Designing a minibinder against TrmO

A tyrosine juts from a loop of the bacterial tRNA methyltransferase TrmO, offering a binder both an aromatic ring and a hydroxyl group. Our starting design, a 72-residue minibinder with three helices, gathered several side chains around it. Everything said here about structure and binding came from computation, with nothing measured at the bench.

Target sequence: MANGAEERRAGINLRVIGRIRTPFIEAPGTPIQSAYAEGSEGNVIVDDVFAEALDDIEGFDRVWLVYWMDRISSFKPHVVPYRDTQERGLFATRSPCRPNPIGMSVVRLLGREGGSLRVADVDILDDTPLLDIKPYVPEFDAHPSAKAGWFEECGVDRRVADGRFHAPEGSKRGGHR

Starting binder: MTEEERRKAAARIRIHELGIEMQRAINERDDEAFEAAFAEAVQVEEDAELPPGMLMWYAEALYQDYLDRKRQ

Folding the sequences together gives this model.
């Protein structure tokens, strides 16, 4: 295979298809009190050229949002997850310090108006670029009996197990990169 | 809206505020304030029984960078 063909096929051009609007605004000096975020609600605004692709979405209770975490600028092949005291390979975590900082969240779908979806259970920063939407289908997407690796190593106290978080002071392994 | 939903929403708001505080503390080189804000964000998430989400992942990224800088 020619090296040039390999490089072209490895090069991917993603298209931003919309924006996610939420009360979690990071502008300096903007207090959260103006965000009536008690329902953790947001709006997924799909660009006009793609809006008709939302047809039939209203029948689903939940959707996957696929978005770009555009504040991430570095890749860390190992991290100490905030719920762990050990250094883990990045791909065994959900940490955002990834080669492609793609985020994925399942949110509740409350309704649709044209190219806009009202959603809830949102934990996404305001004005996050949207890459894709897929319906959440429990039969495809939920595997409650699957092994969950190191996430199952929570201690007898869930707060203490998540306090793996409080051990990073001794974790120098995360500094290798 | 249930009491649980209200509690979780309040927790998300607080975690977001703490993320802003963490960024301020980095800019002002206030290590004590940074560590306190991060520890509180973790505790808020635990107390509300929130699954991890983007707000907390951003806080973790700040903390990983903070740890790397302290090793320098």
């Amino acid at each position: 295979m020619a090296n040039g063909a390999e490089e072209r096929r490895a090069g991917i051009n993603l298209r931003v298809i919309g924006r996610i609007r939420t009360p979690f605004i990071e502008a300096p000096g903007t207090p959260i009190q103006s965000a009536y975020a008690e329902g953790s609600e947001g709006n997924v605004i799909v660009d006009d050229v793609f809006a008709e692709a939302l047809d039939d979405i209203e029948g689903f209770d939940r959707v996957w949002l696929v978005y770009w975490m555009d504040r991430i600028s570095s890749f860390k092949p190992h991290v100490v997850p905030y719920r762990d005291t050990q250094e883990r390979g990045l791909f065994a975590t959900r940490s955002p310090c990834r080669p492609n900082p793609i985020g994925m969240s399942v949110v509740r779908l409350l309704g649709r108006e044209g190219g806009s979806l009202r959603v809830a259970d949102v934990d996404i920063l305001d004005d996050t670029p949207l890459l894709d939407i897929k319906p959440y289908v429990p039969e495809f997407d939920a595997h409650p009996s699957a092994k969950a690796g190191w996430f199952e190593e929570c201690g007898v106290d869930r707060r203490v197990a998540d306090g793996r978080f409080h051990a990073p002071e001794g974790s120098k392994r995360g500094g290798h990169r | 809206m249930t009491e649980e939903e209200r509690r979780k929403a309040a927790a998300r708001i607080r975690i977001h505020e703490l993320g802003i505080e963490m960024q301020r503390a980095i800019n002002e080189r206030d290590d004590e304030a940074f560590e306190a804000a991060f520890a509180e964000a973790v505790q808020v998430e635990e107390d509300a029984e929130l699954p991890p989400g983007m707000l907390m992942w951003y806080a973790e990224a700040l903390y990983q960078d903070y740890l790397d800088r302290k090793r320098q």

That tyrosine, the target's Tyr82, met the binder's second and third helices, while the first helix lay near the target's Phe24 and Ile25. A script chose the substitutions, and each variant was compared with the template, the best design up to that point.

The first variant changed isoleucine 20 to leucine and glutamate 46 to leucine. Ile20 had grazed the target's Ile25, and Glu46 had rested against its Arg159. The pair was predicted to strengthen binding and entered the template. Leu20 now met the target's Glu26 and Leu46 its Arg83, perhaps finding better nonpolar packing, though neither could be credited alone.

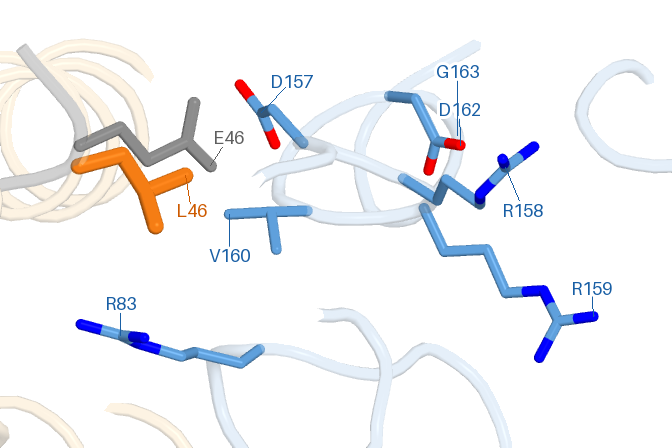
Glutamate 46 to leucine near the target's Arg83 and Arg159, with the old side chain gray, the new one orange and target residues blue. In every panel, a dashed line is a polar contact in that particular model; the text follows the consensus of the predictions, so the two can differ.

Next came tryptophan 57 to glutamate, where the third helix had pressed a large ring against the target's Tyr82, Arg94, Ser95 and Pro96. This was predicted to strengthen binding, and it was kept. Glu57 touched only Pro96, so the contacts did not explain the gain. An acid may simply have suited the neighborhood of Arg94, although no salt bridge appeared.

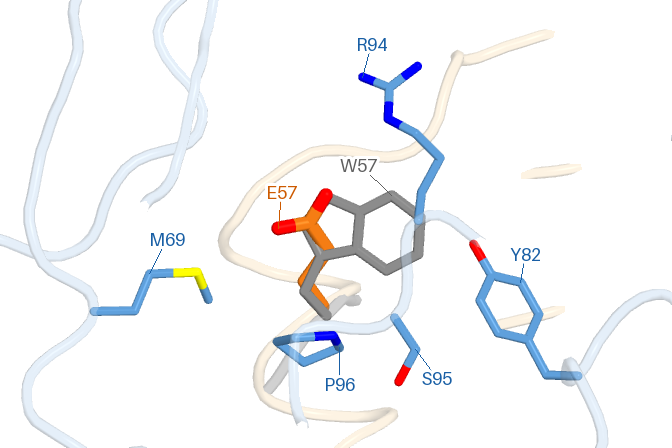
Tryptophan 57 to glutamate beside the target's Tyr82, Arg94, Ser95 and Pro96.

Leucine 50 to tyrosine altered the loop before the third helix, where the binder's backbone had hydrogen-bonded to the target's Arg83. The substitution was predicted to weaken binding severely and was dropped. The binder could no longer be placed reliably on the target, leaving no contacts to interpret. Possibly the loop could not accommodate the ring.

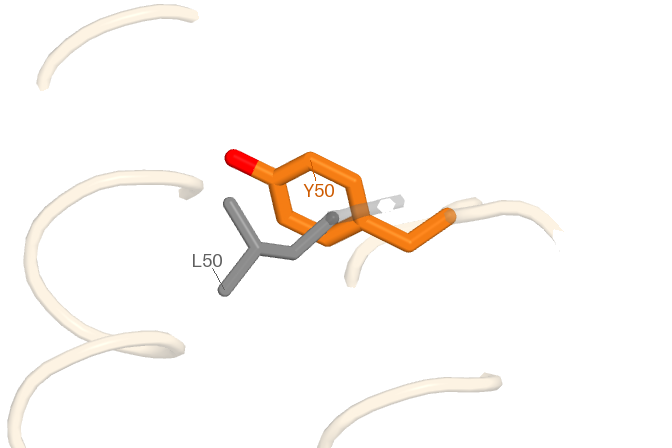
Leucine 50 to tyrosine, with no target residue close enough to be drawn.

Histidine 16 to phenylalanine came with glutamine 64 to asparagine. His16 had touched the target's Phe24 and Ile25, hydrogen-bonding to the latter's backbone. Gln64 had touched its Lys76, Val79 and Cys97 and bonded to the backbone of Val80. Predicted binding strengthened, and both joined the template. Phe16 gave up the hydrogen bond but extended its packing to the target's Glu26, Ile32 and Leu125, while Asn64 lost only Cys97. A nonpolar ring plausibly suited this largely hydrophobic patch, though its contribution was not isolated.

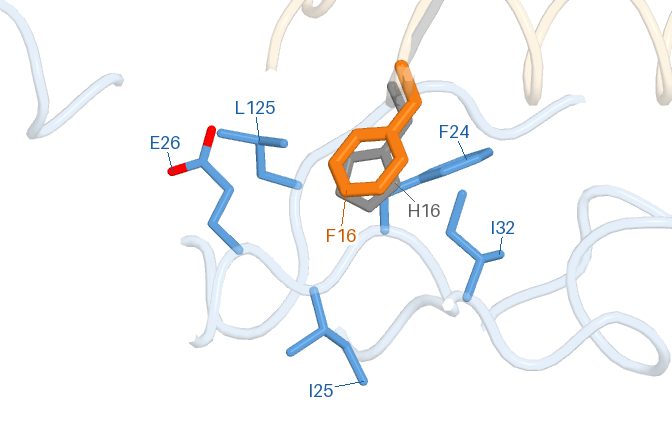
Histidine 16 to phenylalanine among the target's Phe24, Ile25, Glu26, Ile32 and Leu125.

Another variant combined glutamate 45 to tyrosine with tyrosine 58 to phenylalanine. Glu45, on the second helix, had hydrogen-bonded to the target's Tyr82 and formed a salt bridge with Arg83. Tyr58 had packed against the target's Met69, Arg71, Ile72 and Leu125, bonding to the backbone at Asp70 and Arg71. Together they were predicted to weaken binding, so the template stood. Tyr45 hydrogen-bonded to Tyr82 and Arg83 but lost the salt bridge, and Phe58 merely packed against Arg71. The missing hydroxyl may have been what held that ring in place.

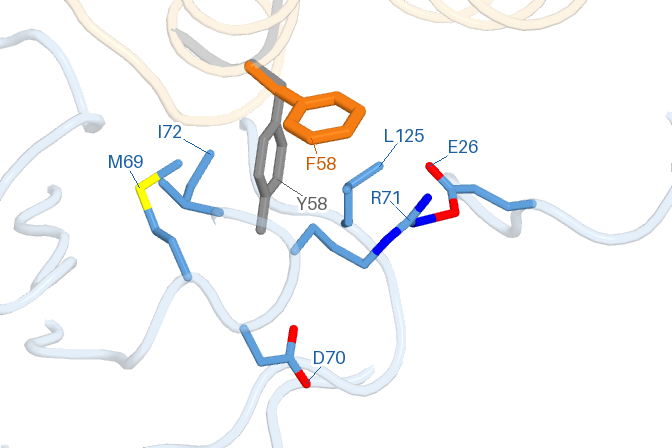
Tyrosine 58 to phenylalanine near the target's Met69, Asp70, Arg71, Ile72 and Leu125.

Phenylalanine 16 to leucine was paired with glycine 53 to histidine. Phe16 had covered the target's patch around Phe24, while Gly53, in a loop, had only brushed its Tyr82 and Asp123. This variant was predicted to weaken binding sharply and was discarded. His53 hydrogen-bonded to Asp123, but Leu16 reached only Phe24. Lost coverage was a likely cause, though replacing a flexible glycine could also have strained the loop.

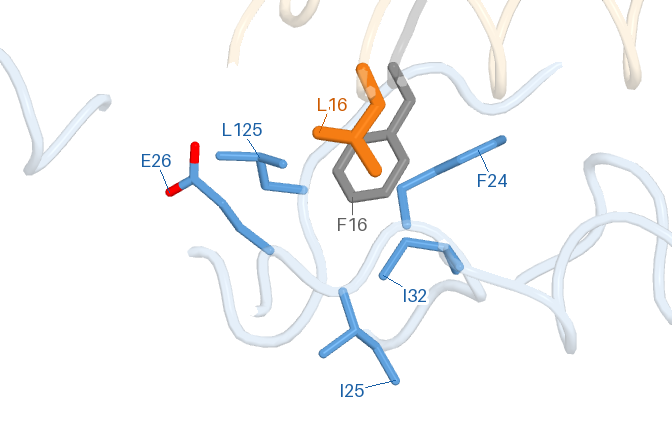
Phenylalanine 16 to leucine beside the target's Phe24, Ile25, Ile32 and Leu125.

Leucine 20 to isoleucine then accompanied methionine 54 to glutamine. Leu20 by now only skimmed the target's Glu26, whereas Met54, at the start of the third helix, nestled among its Tyr67, Met69, Ile124, Leu125 and Thr128. Predicted binding held steady, and neither was adopted. Ile20 made no lasting contact, and Gln54 kept much of the packing while hydrogen-bonding to the backbone of Leu125.

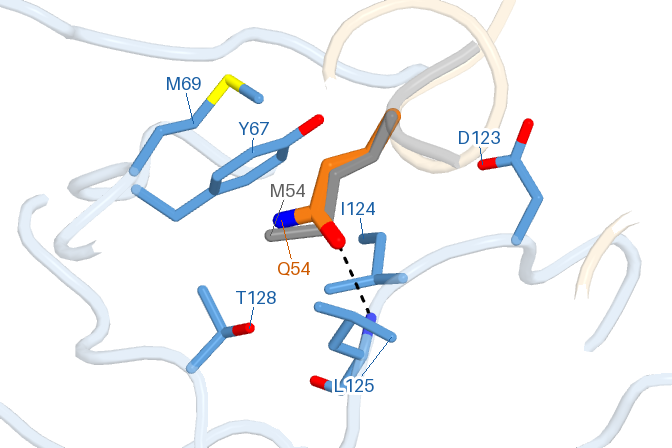
Methionine 54 to glutamine among the target's Tyr67, Met69, Ile124 and Leu125.

Methionine 54 to glutamine was tried in the same pocket with arginine 24 to alanine, at a first-helix position with no steady hold on the target. Again the prediction hardly moved, and the template stayed. Ala24 was equally uninvolved, while Gln54 hydrogen-bonded to the target's Asp123, Leu125 and Thr128.

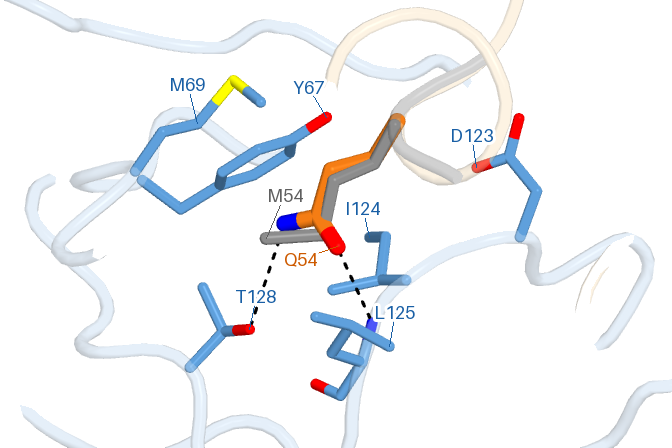
Methionine 54 to glutamine near the target's Asp123, Leu125 and Thr128.

Glutamate 49 to lysine, at a loop position clear of the target, was another partner for methionine 54 to glutamine. The variant was predicted to bind about as well as the template and was set aside. Lys49 found no partner, which probably made the charge reversal harmless, and Gln54 again bonded to the target's Leu125 and Thr128.

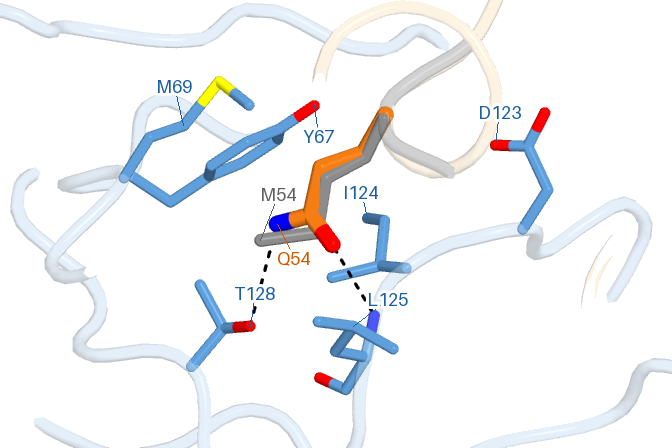
Methionine 54 to glutamine beside the target's Ile124, Leu125 and Thr128.

Methionine 54 to glutamine was also made alone. It left predicted binding essentially unchanged and was not retained. Glutamine, similar in length and uncharged, still lay against the target's Tyr67, Met69 and Ile124, and its hydrogen bonds to Leu125 and Thr128 apparently just offset the nonpolar packing it surrendered.

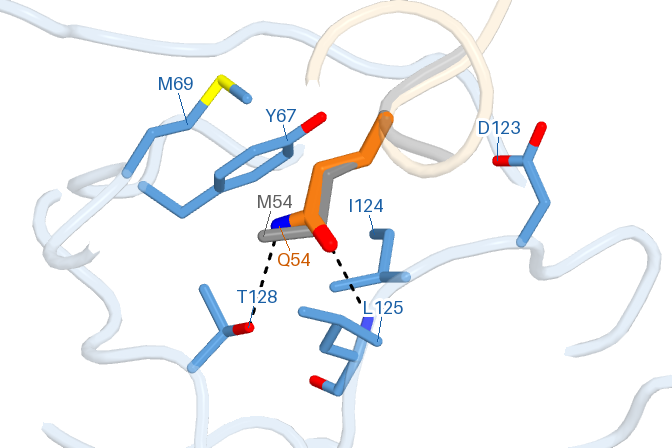
Methionine 54 to glutamine on its own, with the target's Tyr67, Met69, Leu125 and Thr128.

Leucine 20 to isoleucine, beside the target's Glu26, had its own solo test. No real change in binding was predicted, and Leu20 stayed. Isoleucine grazed Glu26 just as lightly. Since this reversal cost nothing apparent, Leu46 may have supplied the first variant's gain, though the template had changed in between.

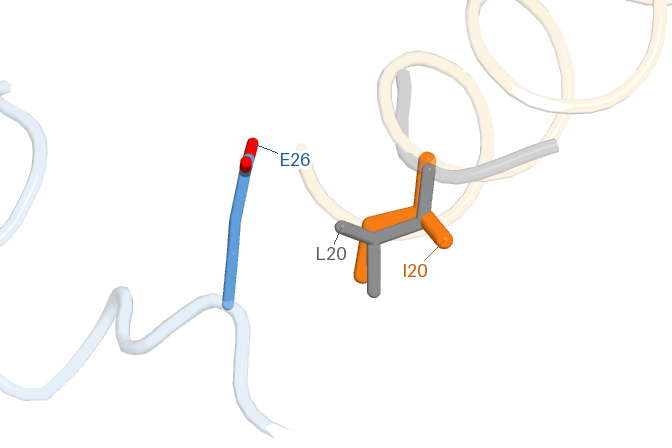
Leucine 20 to isoleucine next to the target's Glu26.

Leucine 20 to isoleucine returned with tyrosine 63 to glycine, removing a third-helix ring that had leaned on the target's Val80. Predicted binding stayed level, and the pair was passed over. Ile20 still skimmed the target's Glu26 and Gly63 brushed its Phe165. The binder's Asn64 picked up packing on Val80 and its Leu67 reached Arg164 and Phe165, perhaps compensating.

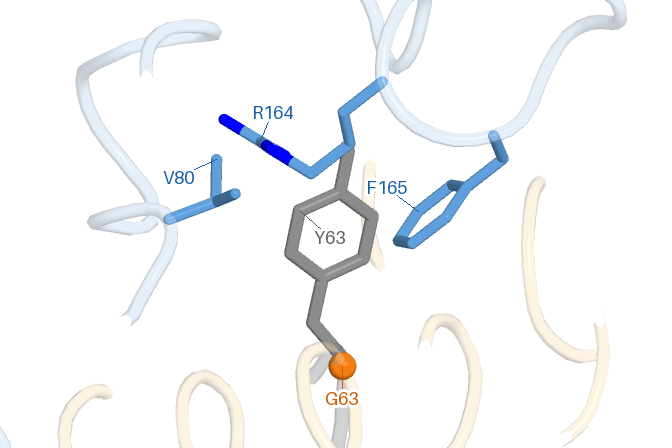
Tyrosine 63 to glycine near the target's Val80, Arg164 and Phe165.

Leucine 55 to histidine and arginine 71 to histidine both altered the third helix. Leu55 had packed against the target's Asp123 and Leu125, sharing a backbone hydrogen bond with Asp123, and the binder's Arg71 had formed a salt bridge with the target's Glu87. The combination was predicted to weaken binding and was rejected. His55 added contacts with the target's Phe24 and Ile124, but His71 lost touch. Either the broken salt bridge or a polar ring in hydrophobic surroundings could have been responsible.

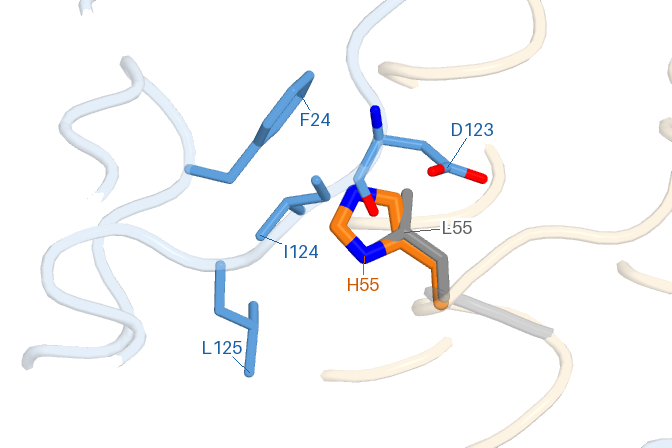
Leucine 55 to histidine among the target's Phe24, Asp123, Ile124 and Leu125.

Alanine 36 to arginine and aspartate 47 to tyrosine replaced second-helix residues that had no consistent target contact. They made no appreciable difference to predicted binding and were left out. Neither larger side chain engaged the target, which probably explained the indifference.

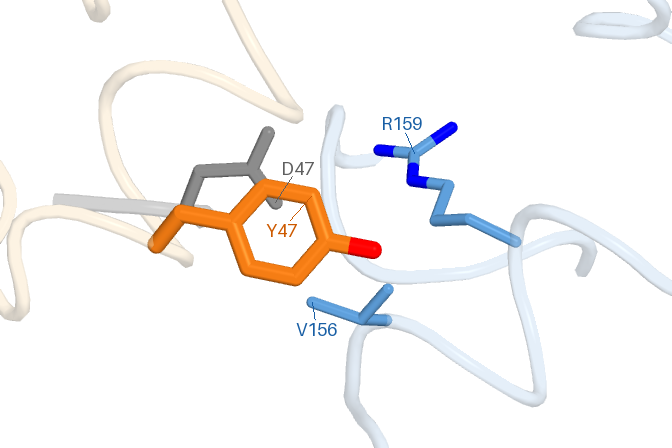
Aspartate 47 to tyrosine, with the target's Val156 and Arg159.

Glutamate 45 to phenylalanine came with proline 51 to glutamate. Glu45 had bonded to the target's Tyr82 and Arg83, and Pro51, in the loop, had lightly touched Arg83. Binding was predicted to remain much the same, so the template was unchanged. Phe45 kept only packing on Tyr82, and Glu51 grazed the target's Asp123. The salt bridge thus looked dispensable, hinting that the earlier loss with Tyr45 owed more to Phe58.

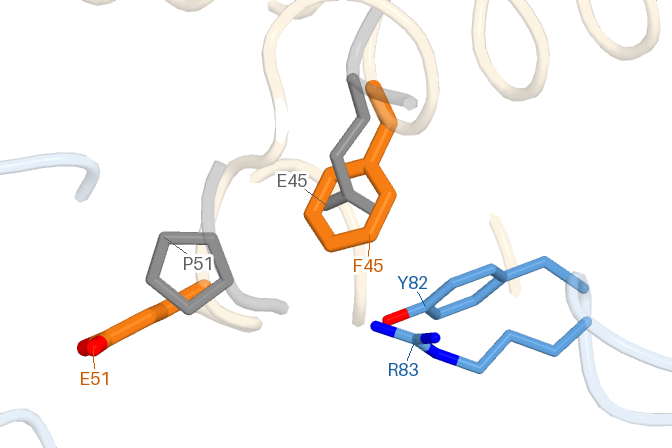
Glutamate 45 to phenylalanine and proline 51 to glutamate, near the target's Tyr82 and Arg83.

Methionine 54 to glutamate was combined with glutamate 60 to isoleucine. Met54 had filled the pocket by the target's Tyr67, and Glu60 had packed against its Pro81, Tyr82 and Ser95, hydrogen-bonding to Ser95 and the backbone of Tyr82. These were predicted to weaken binding greatly and were not kept. The binder shifted, with Glu54 leaving the pocket for a salt bridge to the target's Arg94, and Ile60 packing on Tyr82, Arg164 and Phe165 without hydrogen bonds. A pocket that accepted neutral glutamine may have resisted a charge, but the loss of Glu60 could have mattered as much.

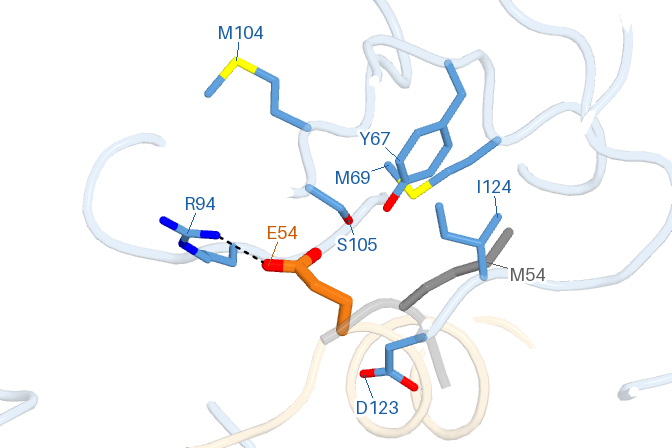
Methionine 54 to glutamate near the target's Tyr67, Met69, Arg94 and Asp123.

The best design was therefore the fourth variant, carrying Phe16, Leu20, Leu46, Glu57 and Asn64. Its interface was modelled with confidence, and it was predicted to bind far more strongly than the start.

Final binder: MTEEERRKAAARIRIFELGLEMQRAINERDDEAFEAAFAEAVQVELDAELPPGMLMEYAEALYNDYLDRKRQ

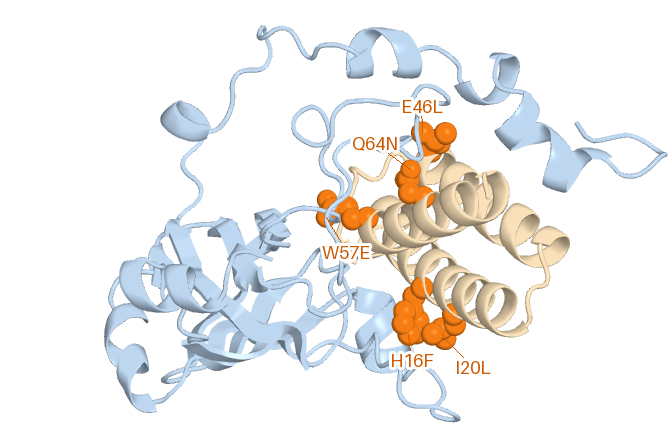
The final complex, with the target pale blue, the binder pale orange and side chains that differ from the start as orange spheres.

The predictions favored a nonpolar aromatic ring at binder position 16, over the target's Phe24, Ile25 and Ile32, and an uncharged methionine or glutamine at 54, by its Tyr67 and Ile124. The best design also kept Leu55 against the target's Leu125, and Tyr58 and Glu60 to hydrogen-bond with the target's backbone near Asp70 and Tyr82. At its edges, the binder's Glu5, Arg12, Asp65, Asp68 and Arg71 supplied salt bridges. Most of this evidence came from paired substitutions or untested contacts, while the preference for glutamate over tryptophan at 57 was shown alone.

Binder positions 20, 24, 36, 47, 49 and 63 appeared tolerant. The clearest thing to avoid was tyrosine at 50. With less certainty, the predictions also argued against shrinking the ring at 16, adding bulk at 53, burying a charge at 54, placing histidines at 55 and 71, or removing the polar groups at 58 and 60.